# Reviewing nanobody replacements at a helix and strand of acylphosphatase

An aspartate on a helix, touched by both CDR2 and CDR3 of the starting nanobody, marked the centre of this site on an acylphosphatase from Bacillota. Nothing was tested at the bench: all structures and all changes in binding were model predictions.

Target sequence: MTFKKKLRKFQNNYVSNKVKNTVIPKFKTSPIVRKKIIFSGKVQKVGFRFETFELANKLELKGYVKNTNNNTVELEVQGEEERIDFLIKNMINLKRAKVVDVEIVEIPLLEDESDFIIIKG

Starting nanobody: QVQLVESGGGLVQAGGSLRLSCAASESPISDYSVGWFRQAPGPEREFVATILSSLDFSYYRNSVKGRFTISRDNAKNTVYLQMNNMKPEDTAVYYCAARVSGISTDSGAYDYWGQGTQVTVSS

Residues are numbered sequentially along each chain, not by an antibody scheme. The aspartate, Asp85, shared the target's helix with Glu81, Glu82, Phe86, Ile88, Lys89 and Ile92, while Val100 through Glu106 lay on a strand. In the starting nanobody, CDR2 rested along the helix, and CDR3 reached both helix and strand. Each mutant was built from and compared with the incumbent, the best design up to that point.

## L55H/S104N

Predicted affinity fell sharply with L55H in CDR2 and S104N in CDR3. The binder's Leu55 had rested against target Asp85, and its Ser104 had hydrogen-bonded to the backbone of target Ile104. The mutant could not be placed reliably on the target, so there were no new contacts to inspect. Histidine is more polar than leucine and asparagine larger than serine, but this pair alone could not show which mattered.

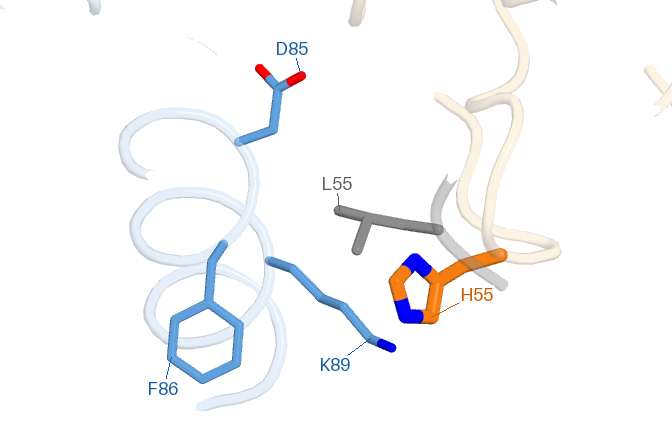
L55H beside target Asp85, Phe86 and Lys89, with the old side chain in gray, the new one in orange and target residues in blue. Throughout, dashed lines are the polar contacts of just the one model drawn; the text follows the consensus of the predictions, so the two can differ.

## T105M

T105M in CDR3 left predicted affinity about level, and the starting design remained the incumbent. The binder's Thr105 had leaned on target Ile104 and hydrogen-bonded to its backbone through both main chain and side chain. Met105, in a shifted pose, touched target Val100 and paired with its backbone instead. Losing the hydroxyl may have freed the loop to settle elsewhere on the strand, without net benefit.

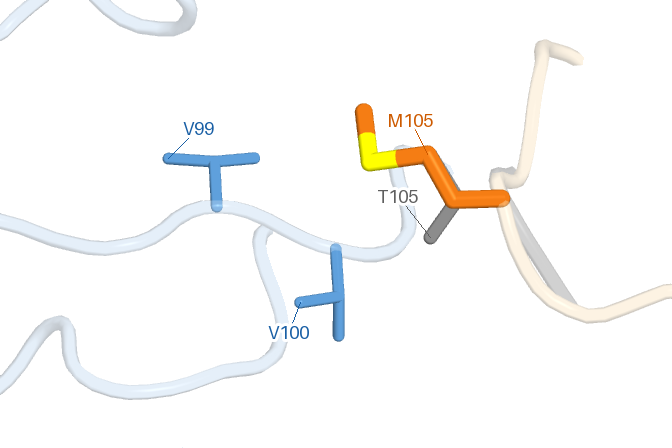
T105M with target Val99 and Val100, the old binder laid onto the new pose.

## D31K

D31K, a charge reversal in CDR1, brought a large fall in predicted affinity. The binder's Asp31 had made no consistent contact with the target, and the lysine mutant had no dependable pose, so contacts did not explain the loss. A longer-range electrostatic penalty near this lysine-rich target was one possibility.

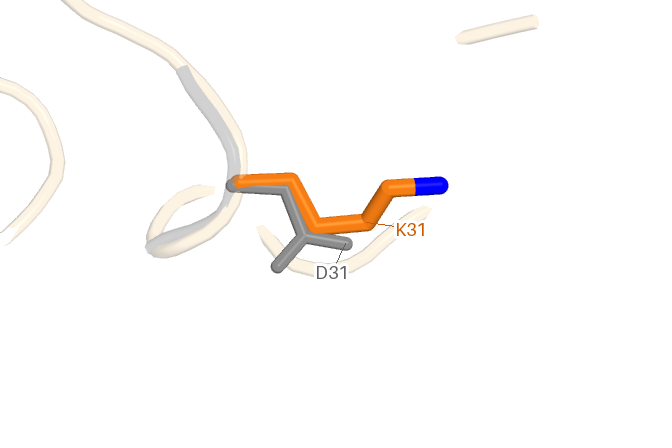
D31K laid onto the earlier design's pose, with no target residue near enough to draw.

## L55V/T105I

With L55V/T105I, modelled affinity fell far below the incumbent's. The binder's Leu55 had contacted target Asp85 and its Thr105 had held target Ile104; afterwards, no trustworthy complex emerged. Valine shortened the reach toward the helix, while isoleucine kept threonine's branching but removed its hydrogen-bonding hydroxyl. Either replacement, or both, could have been responsible.

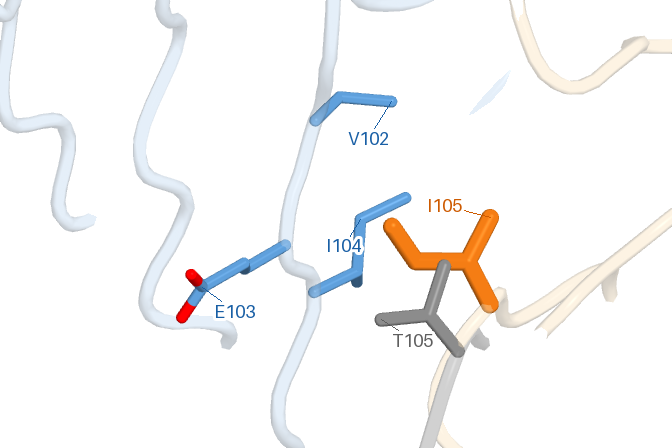
T105I next to target Val102, Glu103 and Ile104.

## L52Y/I103Y

Two tyrosines, L52Y in CDR2 and I103Y in CDR3, lowered predicted affinity. The binder's Leu52 had only grazed target Asp85, while its Ile103 lay against that residue and made backbone hydrogen bonds to it and to target Lys35. In the mutant the pose moved: Tyr52 met target Ile92 and Ile104, and Tyr103 met target Ile92 and Val102, pairing with the latter's backbone. The rings may have been too bulky for the original arrangement, and their new contacts apparently did not repay the lost ones.

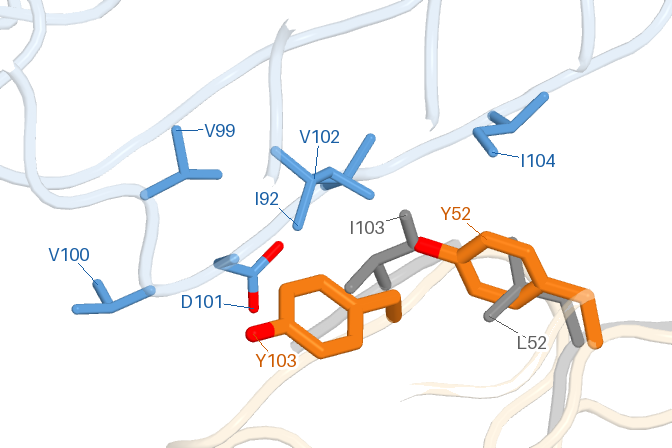
L52Y/I103Y with target Ile92, Val99, Val100, Asp101, Val102 and Ile104, the old binder laid onto the new pose.

## L55M

Predicted affinity rose sharply with L55M in CDR2, and this mutant became the incumbent. Where the binder's Leu55 had touched only Asp85 on the target, Met55 also reached Phe86 and Lys89. A flexible, unbranched side chain can follow a helix surface, meeting an aromatic ring and the hydrocarbon stem of a lysine. That fit probably explained the gain. Histidine and valine lack such flexible reach, although neither had been tried alone.

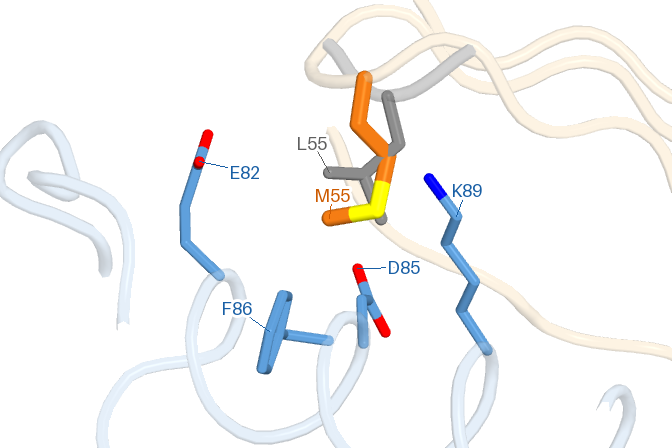
L55M among target Glu82, Asp85, Phe86 and Lys89.

## L52N/V100F

L52N/V100F raised predicted affinity, and both replacements were carried forward with Met55. The binder's Asn52 turned a marginal contact with target Asp85 into a hydrogen bond, an amide being a natural partner for a carboxylate. In CDR3, Phe100 settled against target Pro31, where valine had found no steady partner.

Elsewhere, binder Ser53 gained a hydrogen bond to target Lys28, and binder Phe57 and Ser101 gained packing against target Ile88 and Glu81, respectively. The binder's Met55 and Ile103 lost their packing against target Asp85, and Ile103 also left target Ile88. Neither replacement could be credited separately.

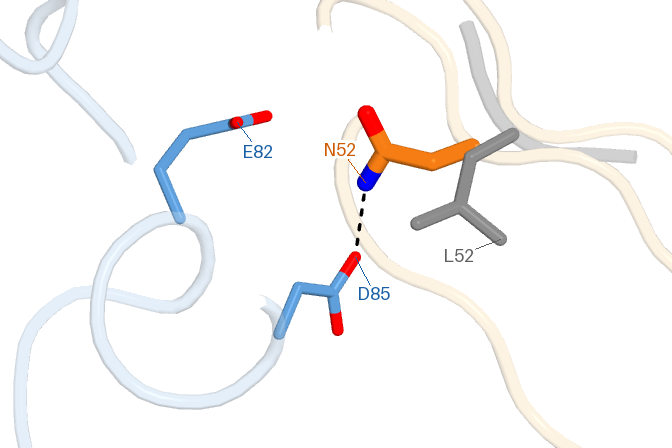
L52N facing target Glu82 and Asp85.

## G102N

G102N in CDR3 sent predicted affinity steeply down. The backbone of the binder's Gly102 had hydrogen-bonded to target Glu81, whereas the asparagine mutant found no convincing placement. With the loop so near the helix, there may have been no room for a side chain, or the turn may have needed backbone angles that favor glycine.

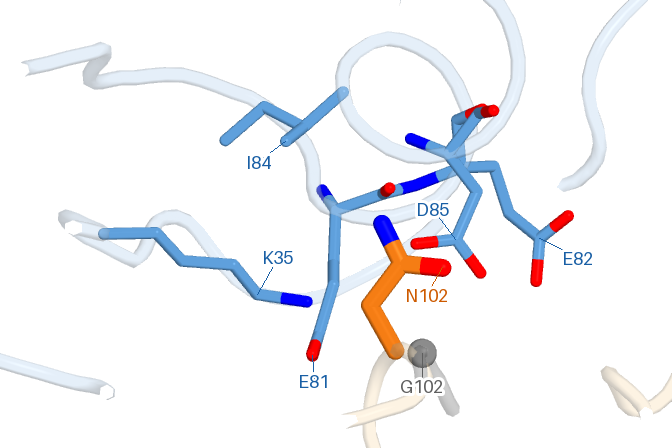
G102N laid onto the earlier design's pose, with target Lys35, Glu81, Glu82, Ile84 and Asp85.

## G102P

At the same position, G102P also caused a large fall in computed affinity. The pose became uncertain, leaving no evidence of the bond to target Glu81. Proline has no backbone NH to donate and restricts the loop's shape. Since two very different residues fared so poorly, glycine's small size and flexibility seemed the likeliest requirement.

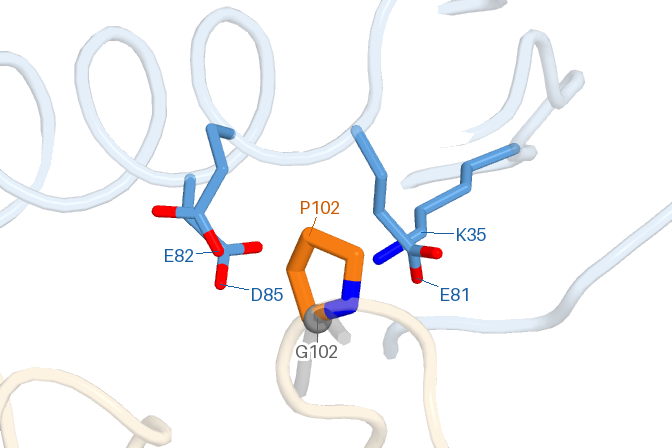
G102P laid onto the earlier design's pose, with target Lys35, Glu81, Glu82 and Asp85.

## S30R

Predicted affinity hardly moved with S30R in CDR1, which was not kept. Both serine and arginine at this binder position merely brushed target Lys28. The position probably lay far enough toward solvent to accept a long, charged side chain.

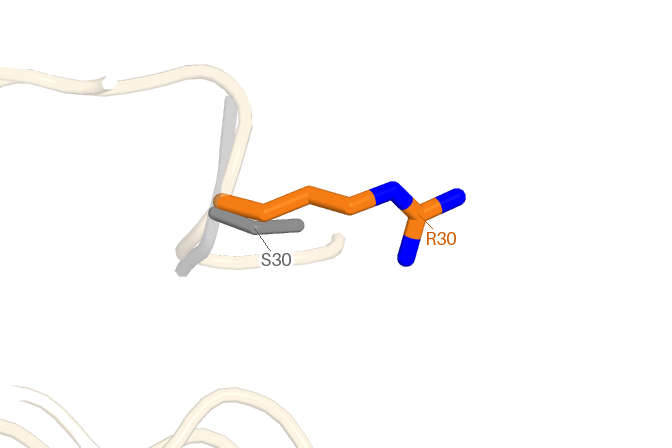
S30R, with no target residue close enough to be shown.

## S53W

A steep drop in predicted affinity followed S53W in CDR2. The binder's Ser53 had hydrogen-bonded to target Lys28 and Glu82; with tryptophan, the nanobody had no well-defined position on the target. The large indole probably crowded a polar spot that had accommodated a small hydroxyl.

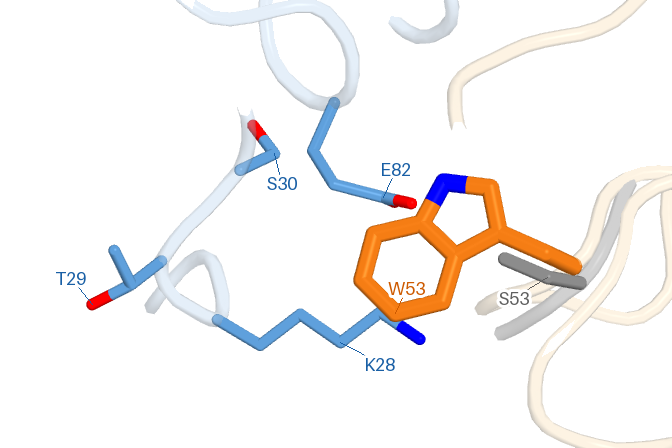
S53W laid onto the earlier design's pose, near target Lys28, Thr29, Ser30 and Glu82.

## S104N

When S104N was made alone, expected affinity fell. The binder's Ser104 had hydrogen-bonded to the backbone of target Ile104, but Asn104 only rested against that residue. Although an amide can form hydrogen bonds, its length and geometry seemed less suited to this strand. This replacement may therefore have contributed to the loss with L55H/S104N, though that mutant had a different parent.

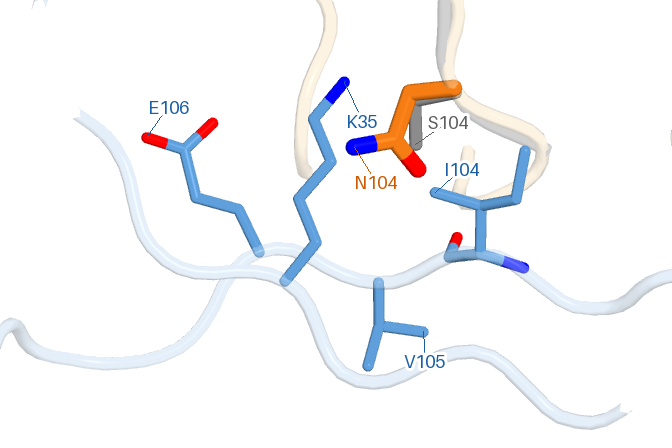
S104N alongside target Lys35, Ile104, Val105 and Glu106.

## S101Y

S101Y in CDR3 made little difference to predicted affinity, and the incumbent stood. The binder's Ser101 had touched target Glu81; tyrosine added target Ser30 and Pro31, and binder Met55 regained target Asp85. However, binder Phe100 lost target Pro31, and binder Ser53 lost its bond to target Lys28. The ring appeared to trade one set of contacts for another.

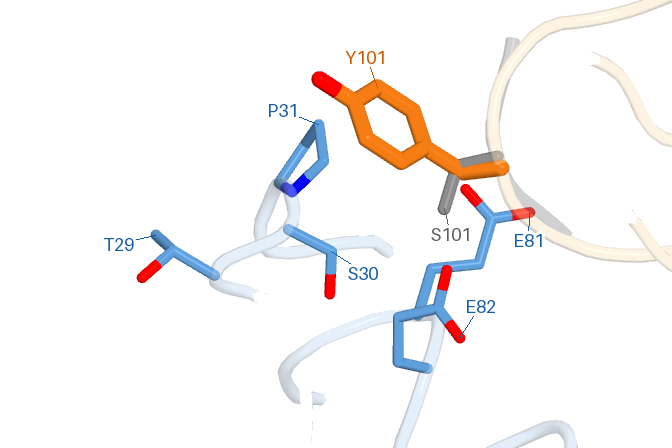
S101Y with target Thr29, Ser30, Pro31, Glu81 and Glu82.

## S101H

With S101H, modelled affinity again held steady, and serine stayed. Like tyrosine, the binder's His101 reached target Ser30 and Pro31 as well as Glu81, and the same contacts of binder Phe100 and Ser53 disappeared. Together these mutants suggested that rings at binder positions 100 and 101 competed for one small patch.

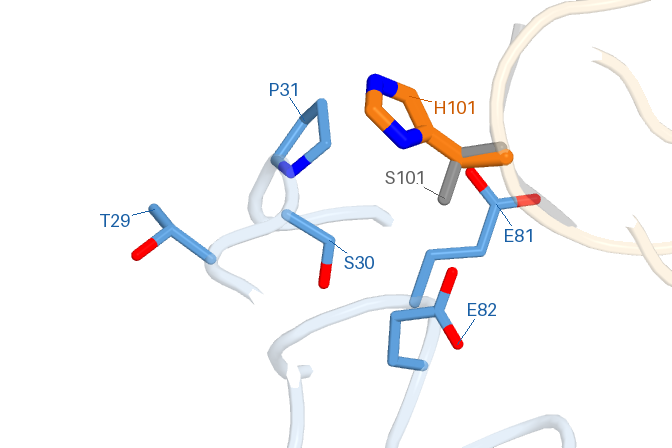
S101H with target Thr29, Ser30, Pro31, Glu81 and Glu82.

## P28T/G108A

P28T/G108A, in CDR1 and CDR3, lifted predicted affinity and became the incumbent. Neither binder position had a steady target contact before or after, so any effect was presumably indirect. Binder Asp31 gained a salt bridge with target Lys28, binder Met55 recovered target Asp85, and the backbone of binder Asp56 hydrogen-bonded to target Lys89. Meanwhile, binder Ser53 lost its bond to target Lys28, and binder Ser101 its packing against target Glu81.

Removing proline may have relaxed CDR1, or alanine may have steadied CDR3; the pair did not separate these ideas. The new salt bridge also offered a possible reason for the D31K result, which could have brought two lysines together.

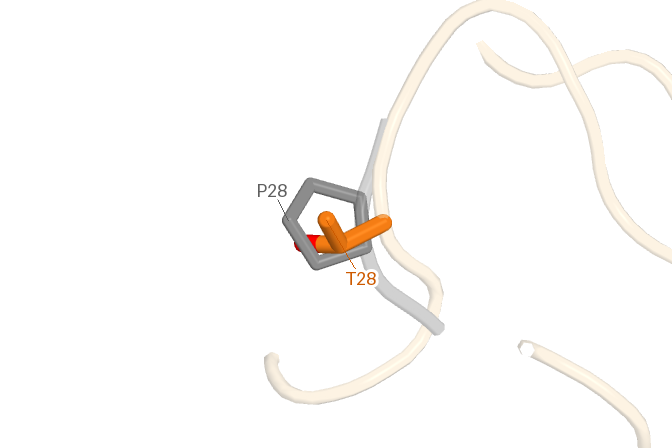
P28T, with no target residue within drawing distance.

## The final design and what the target wants

The best design overall carried P28T/L52N/L55M/V100F/G108A, and its predicted affinity stood far above the starting nanobody's, with a confidently modelled interface.

Final nanobody: QVQLVESGGGLVQAGGSLRLSCAASESTISDYSVGWFRQAPGPEREFVATINSSMDFSYYRNSVKGRFTISRDNAKNTVYLQMNNMKPEDTAVYYCAARFSGISTDSAAYDYWGQGTQVTVSS

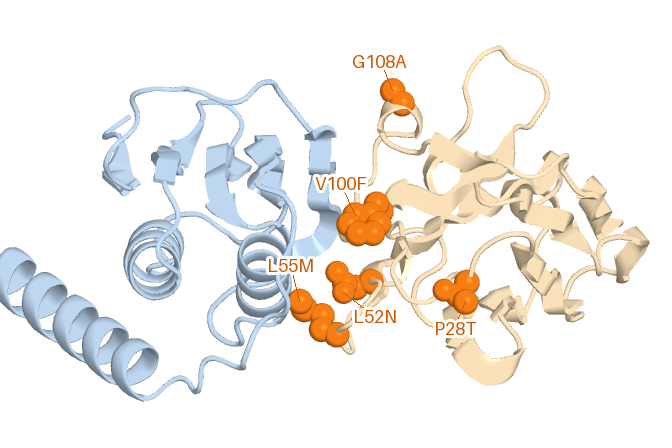
The whole final complex, with the target in pale blue, the binder in pale orange and the side chains that differ from the start as orange spheres.

Along the target's helix, the predictions favored a flexible hydrophobic side chain at binder position 55. Methionine, finally lying against target Glu82, Asp85 and Phe86, gave the only gain traced to a single replacement. Small polar residues suited its surroundings, with binder Asn52 bonding to target Asp85 and binder Ser54 to target Glu82. The binder's aromatic Phe57 and Tyr59 covered target Ile92 and its neighbours, and its Arg99 formed salt bridges with target Glu81 and Glu106, although those three and Ser54 were never varied.

In CDR3, the predictions favored preserving close hydrogen bonds: Gly102 to target Glu81, the Ile103 backbone to target Lys35 and Asp85, and Ser104 and Thr105 to the backbone of target Ile104. Methionine was tolerated at 105, but in another pose. At the rim, one ring against target Pro31 seemed sufficient, and an acid at binder position 31 complemented target Lys28. Binder Thr28 and Ala108 helped as a pair without steady contacts of their own.

The predictions argued against lysine at binder position 31, tryptophan at 53, replacing glycine at 102, asparagine at 104, and the combinations L52Y/I103Y and L55V/T105I. Added bulk was favored only where it reached more of the target while leaving the hydrogen-bonded core in place.